# Shaping a minibinder for an acyl carrier protein

A serine at the start of a helix, between an aspartate and a leucine, marks this site on an acyl carrier protein from Actinomycetes. In this family, that serine carries the phosphopantetheine arm that holds growing acyl chains.

Target sequence: MSEQPTATTLNPEFEAVLRECLAGLVGPDEPLQESTDLTAFGIDSLTVVRLLVALEETFGVTIPDEVITFEIFSSPGVLWNVLSGLMEEPDER

Starting binder, a helical protein of 91 residues: SEAERLRRELRELREFLERFRREAKTFYRAYRAFKAGAVELEGEERRIISSFSERELDRIAEKVERLFERMIARFERLARELEEAERREAQ

Predicted complex (target, then binder):
Amino acid sequence: MSEQPTATTLNPEFEAVLRECLAGLVGPDEPLQESTDLTAFGIDSLTVVRLLVALEETFGVTIPDEVITFEIFSSPGVLWNVLSGLMEEPDER
Amino acid sequence: SEAERLRRELRELREFLERFRREAKTFYRAYRAFKAGAVELEGEERRIISSFSERELDRIAEKVERLFERMIARFERLARELEEAERREAQ
């Protein structure tokens, strides 16, 4: 039981945003892990923008336009690393 | 080589921008018609407007505009870098 590494793959709030924004593409029983290939689900440009808006609102961050590429949306792990790095800014208040 | 890497990045960004431009223009046409009070949206424009709340539409419209402008600027920057890299490698 202590050997369940997949149970700690995604932040639950982050996963919920992903599932909401990808609701027509990712089934409720499909796993979402750090390495999941999101491009295989057919993400389009409006879905990318929807994700950006939802993540910025949920986590209270502003994602810099310079880091926005198809690569950061290739997997939940890459996207989460960008997002979590923004939340660790020490001079937030 | 640096030039080969930049060519791949530009090709991928061009493909992204072409799709993004098409989808963003459709969104903006629908958004502007909705804000002007149009009631006879059809097809893809109706689907777009019905997919979001009005507050979401306003936020998305702002984000789409900024993102599109910045992606074009990035493309132009990478294109200049490629020209410089090709010049250096041709010497």
């Amino acid at each position: 039981m202590s050997e369940q590494p997949t149970a700690t793959t995604l932040n639950p709030e982050f996963e919920a945003v992903l599932r909401e924004c990808l609701a027509g593409l990712v089934g409720p029983d499909e796993p979402l892990q750090e390495s999941t290939d999101l491009t295989a689900f057919g993400i389009d440009s409006l879905t990318v923008v929807r994700l950006l808006v939802a993540l910025e609102e949920t986590f209270g961050v502003t994602i810099p336009d310079e880091v926005i590429t198809f690569e950061i949306f290739s997997s939940p792990g890459v996207l989460w690393n960008v997002l979590s790095g923004l939340m660790e800014e020490p001079d937030e208040r | 080589s640096e030039a080969e890497r930049l060519r791949r990045e530009l090709r991928e960004l061009r493909e992204f921008l072409e799709r993004f431009r098409r989808e963003a223009k459709t969104f903006y046409r629908a958004y502007r018609a909705f804000k002007a009070g149009a009631v006879e949206l059809e097809g893809e424009e109706r689907r777009i407007i019905s997919s979001f709340s009005e507050r979401e539409l306003d936020r998305i419209a702002e984000k789409v505009e900024r993102l599109f402008e910045r992606m074009i600027a990035r493309f132009e920057r990478l294109a200049r870098e490629l020209e410089e890299a090709e010049r250096r490698e041709a010497q």

All structures and outcomes here come from computation, and none has been checked by experiment. Each design makes replacements in the current lead, initially the starting binder, and is compared with it.

## F20N+E23K

What do asparagine and lysine do in helix 1? Predicted affinity decreases. Binder F20 rests against target S45 and V49, while binder E23 hydrogen-bonds to that serine's side chain and backbone. The variant has no reliable pose, and either replacement could be responsible.

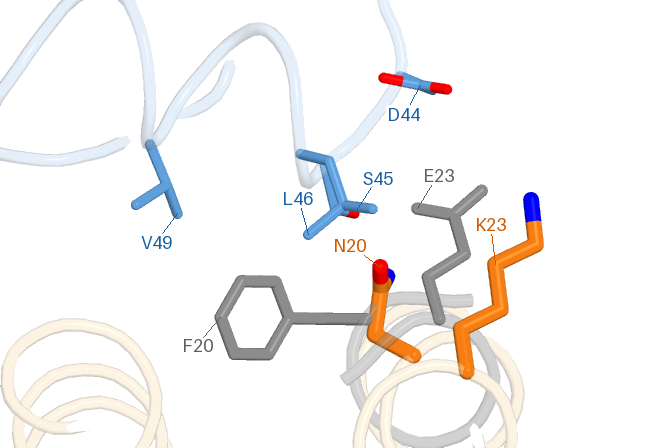
F20N+E23K overlaid on the earlier pose, with old side chains gray, new ones orange and target D44, S45, L46 and V49 blue. Throughout, dashed lines are the polar contacts of just the one model drawn; the text counts only contacts that most of the models share.

## R19Q+L67I

How does glutamine in helix 1 combine with isoleucine in helix 3? Predicted binding is weaker. In the lead, R19 lies against target F70 and L67 against target I68. The new contacts are uncertain, but shortening one side chain or rebranching the other may spoil the fit.

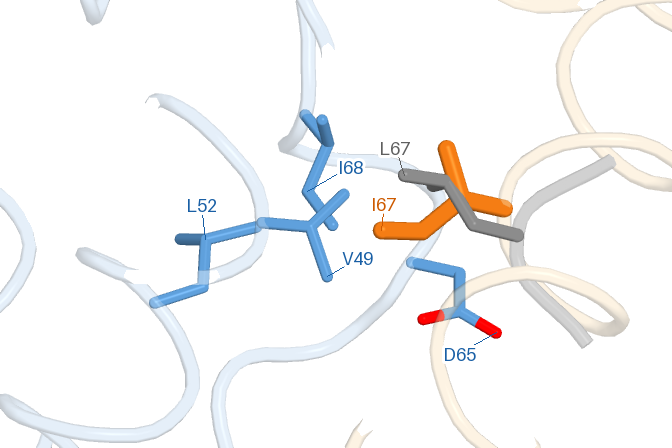
L67I beside target V49, L52, D65 and I68.

## R19D+F20Q

What happens with an acid and an amide side by side? Predicted affinity decreases sharply, and the binder cannot be placed with confidence. Both residues offer less nonpolar surface, which probably costs packing against target F70, S45 and V49.

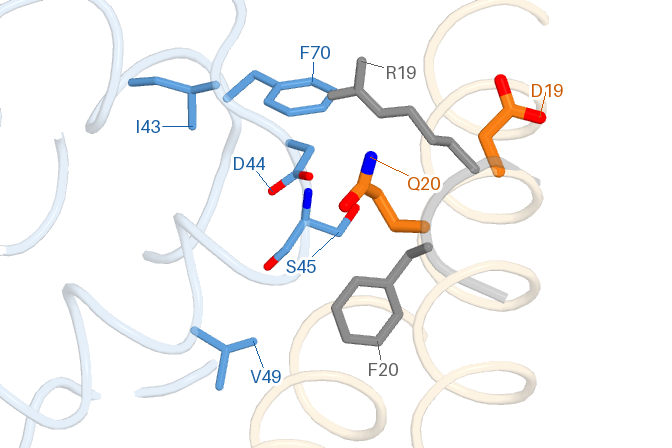
R19D+F20Q overlaid on the earlier pose, near target I43, D44, S45, V49 and F70.

## E23Q

What does neutralizing binder E23 do? The modelled interface deteriorates. The glutamate sits near the like charge of target D44, yet its carboxylate may accept hydrogen bonds from target S45 better than an amide does. No dependable pose confirms this.

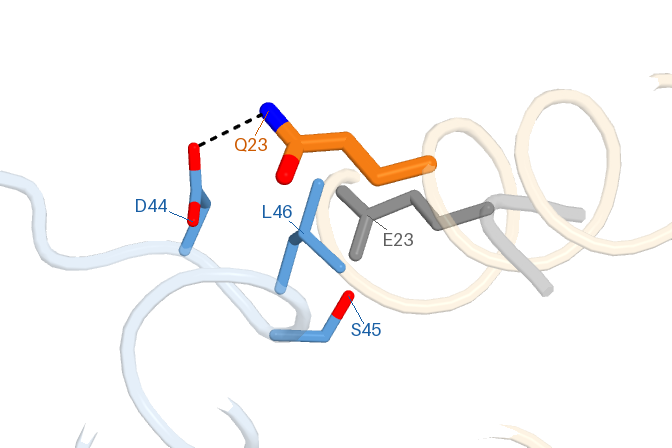
E23Q beside target D44, S45 and L46.

## R19K

Can lysine stand in for binder R19? The swap is predicted to destabilize the complex and leaves its geometry unclear. Positive charge alone seems insufficient: arginine's flat guanidinium group may suit the ring of target F70 better.

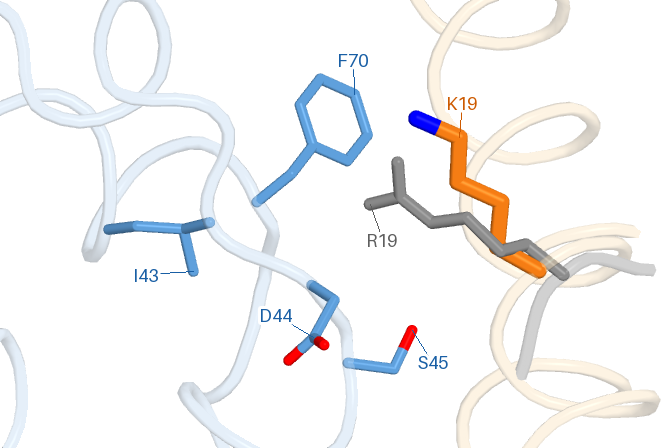
R19K near target I43, D44, S45 and F70.

## F16M+S51Q

How do methionine in helix 1 and glutamine in helix 2 fare? Predicted binding is weaker, with no settled pose. Binder F16 packs against target F70, whereas binder S51 only grazes target R50. Losing the ring is a plausible cause, though it is not isolated.

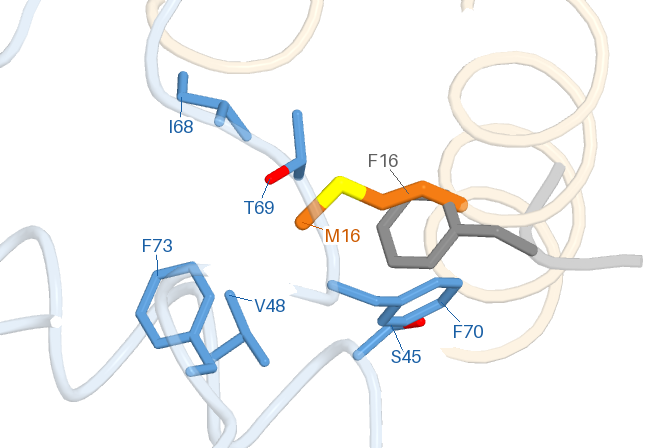
F16M among target S45, V48, I68, T69, F70 and F73.

## F52Y+R74M

What about tyrosine in a loop and methionine in helix 3? Predicted affinity decreases. The lead's F52 leans on target R50, and its R74 just brushes target I68. Without a trustworthy pose, neither the added hydroxyl nor the lost charge can be singled out.

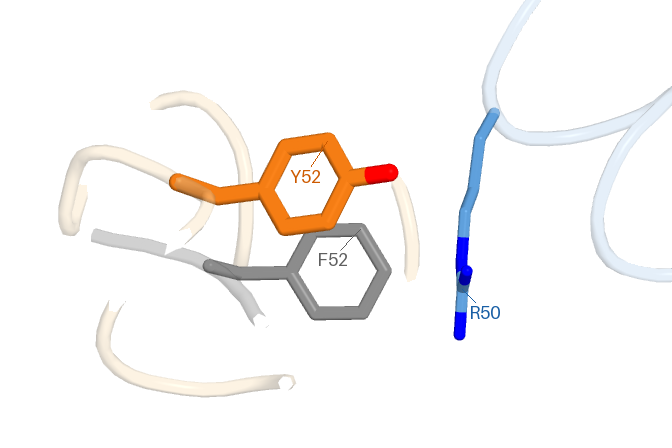
F52Y beside target R50.

## R70M

How does methionine compare with binder R70 in helix 3? The modelled interface deteriorates. The arginine packs against target D65 and forms salt bridges with target D65 and E66. Methionine's placement is uncertain, but its inability to pair with these acids likely matters.

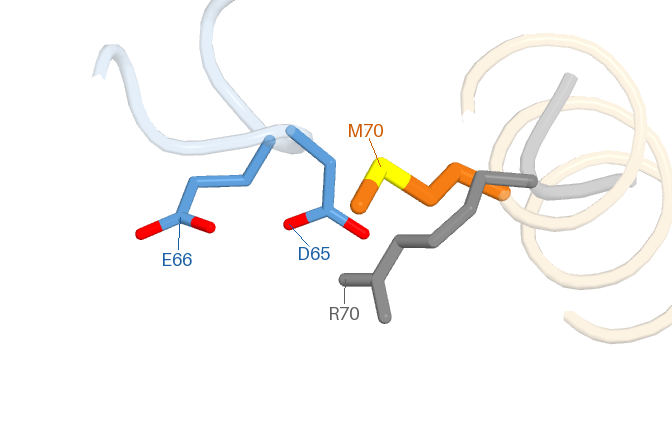
R70M beside target D65 and E66.

## R59M

What does the same replacement do earlier in helix 3? Predicted affinity is about the same, and the lead stays. Methionine keeps the contact with target V53 and trades a salt bridge to target E57 for packing, suggesting that this bridge is dispensable.

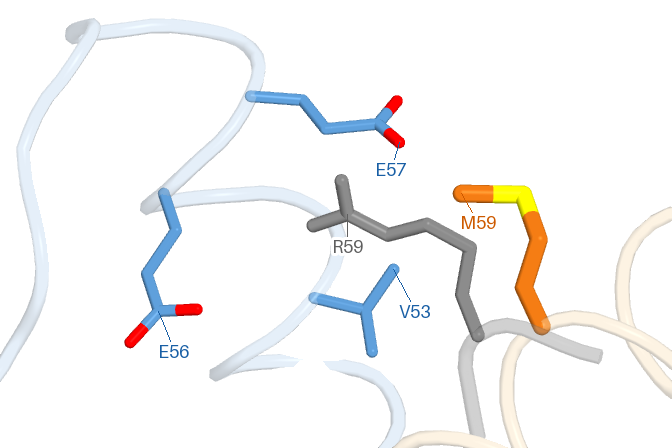
R59M near target V53, E56 and E57.

## F20T

How does threonine serve at binder position 20? Predicted binding is far weaker, and no clear pose emerges. This small, polar side chain probably cannot cover target S45 and V49 as phenylalanine does, consistent with the designs containing F20N and F20Q.

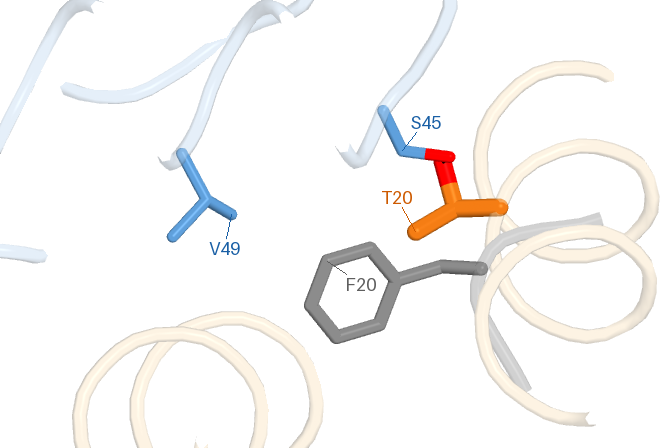
F20T beside target S45 and V49.

## F16L+M71V

What do branched side chains bring to helices 1 and 3? They are predicted to destabilize the complex greatly. In the lead, F16 meets target F70 and M71 meets target I68. Smaller residues may fall short of this hydrophobic patch, although their contacts are unresolved.

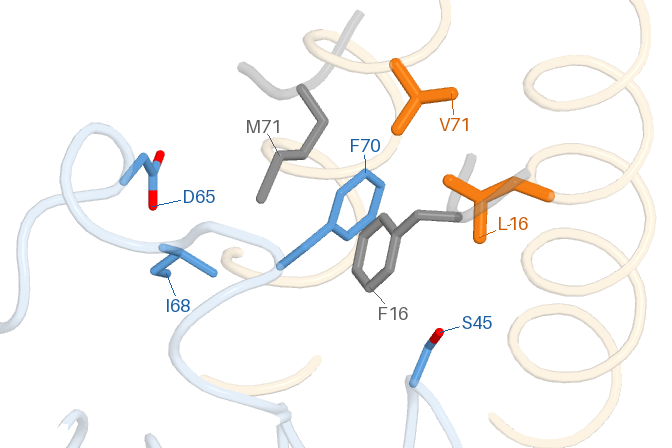
F16L+M71V near target S45, D65, I68 and F70.

## R59K+V64G

How does helix 3 respond to lysine and glycine? Predicted affinity increases, and this design becomes the current lead. Lysine retains the contact with target V53 and the salt bridge to target E57, and also packs against that glutamate. Glycine gives up most of valine's contact with target V49.

Elsewhere, binder F16 gains target I68 and T69, binder I60 reaches target R50, and binder E23 no longer has a close charge conflict with target D44. The helices may settle differently, but neither replacement can be credited alone.

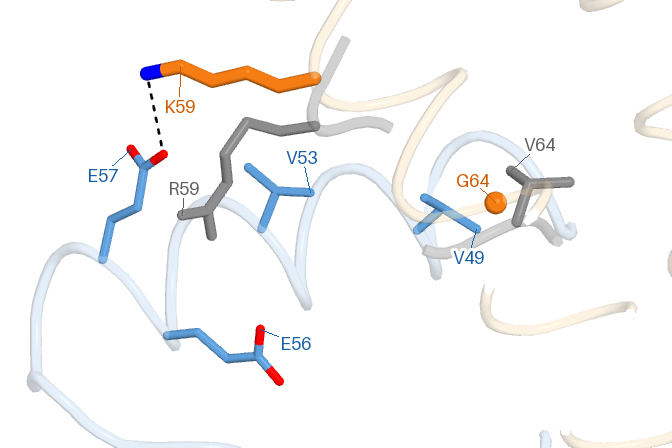
R59K+V64G near target V49, V53, E56 and E57.

## R66E+M71K

What follows from reversing one charge in helix 3 and adding another? The modelled interface improves, so both replacements carry forward. Where binder M71 packs against target D65 and I68, lysine hydrogen-bonds to their backbones, plausibly through exposed carbonyls. Binder R70 loses its salt bridge to target D65. Binder position 66 has no persistent target contact before or after, though its charge could contribute.

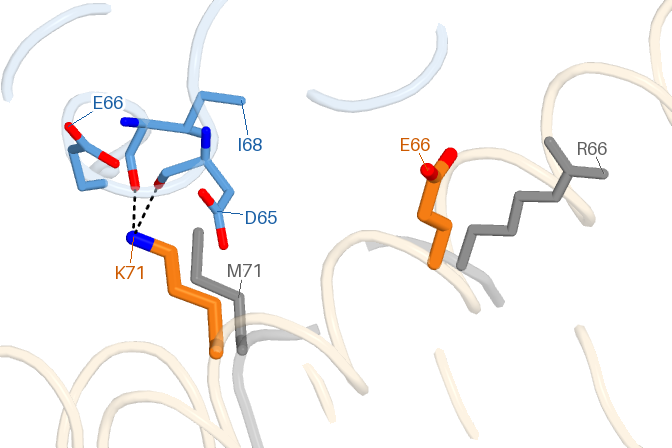
R66E+M71K near target D65, E66 and I68.

## A24M

What happens when an alanine in helix 1 becomes methionine? Predicted binding is far stronger, making this the current lead. Alanine scarcely reaches target S45, whereas methionine packs against target S45, L46 and V49, apparently filling a largely hydrophobic space.

That seems to outweigh some costs. Binder I48 loses its packing against target L46, and binder E56 gives up a salt bridge to target R50 while nearing the like charge of target E20.

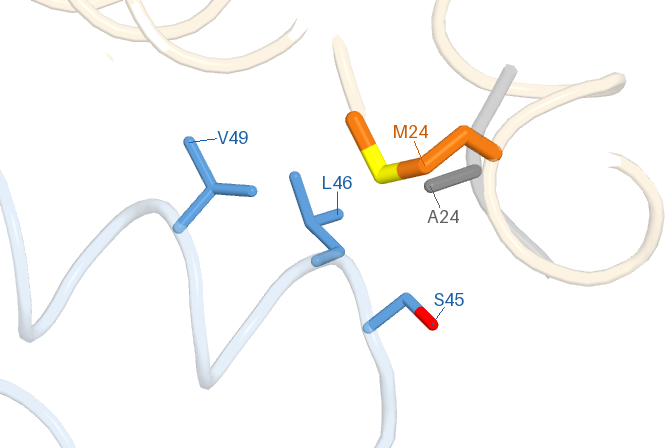
A24M beside target S45, L46 and V49.

## F27W+I48M

How do tryptophan in helix 1 and methionine in helix 2 perform? Predicted affinity decreases steeply. Tryptophan lies against target L46 as phenylalanine does, while methionine loses isoleucine's faint contact with that leucine. These small differences do not explain so large a loss.

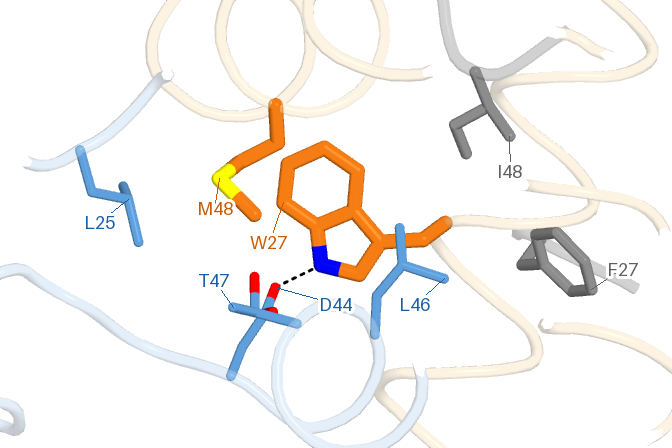
F27W+I48M near target L25, D44, L46 and T47.

## G64M+R70Q

What do methionine and glutamine do in helix 3? Predicted binding is essentially unchanged, and neither is kept. Methionine, like glycine, only skims target V49, so position 64 apparently need not be tiny. Glutamine preserves arginine's packing against target D65, which binder K71 now packs against too.

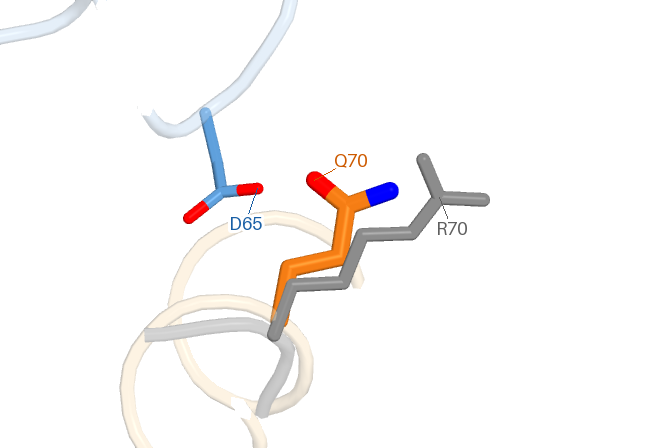
R70Q beside target D65.

## R59K+V64G+R66E+M71K+A24M

The best design overall carries these five replacements. Its predicted binding is far stronger than the starting binder's, and its interface is modelled with confidence.

Final sequence: SEAERLRRELRELREFLERFRREMKTFYRAYRAFKAGAVELEGEERRIISSFSERELDKIAEKGEELFERKIARFERLARELEEAERREAQ

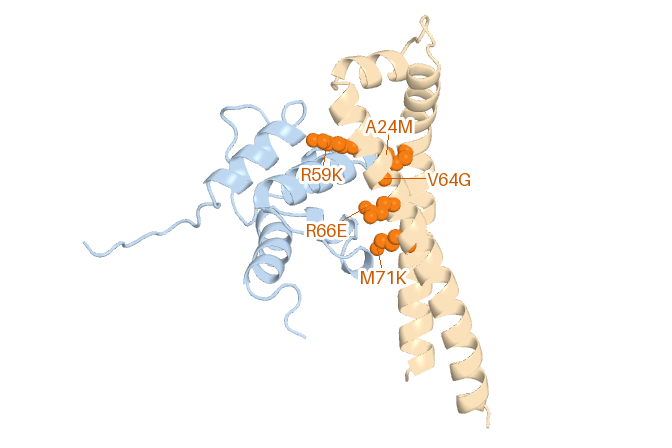
The whole final complex, with the target pale blue, the binder pale orange and side chains that differ from the start as orange spheres.

## What this target wants from a binder

The predictions favor hydrophobic cover over target S45, L46 and V49, supplied by binder F20, M24 and F27, with binder E23 hydrogen-bonding to the serine. Single replacements support phenylalanine at 20, glutamate at 23, methionine at 24 and arginine at 19. In the final design, that arginine meets target F70 and hydrogen-bonds to the backbone of target I43. Support for binder F16, F27 and F52 comes only from paired replacements.

Along helix 3, the models favor long, positive side chains that combine packing with polar contacts. Binder K59 and K63 pair with target E57 and E56 respectively, binder K71 reaches the backbone of target D65 and I68, and binder I60 and L67 add nonpolar packing. Binder position 59 tolerates methionine. Position 70 fares worse with methionine in the starting binder but later accepts glutamine alongside G64M.

The predictions argue against smaller polar residues at binder position 20, removing the acid at 23, replacing the arginine at 19, and the pairs F16L+M71V and F27W+I48M.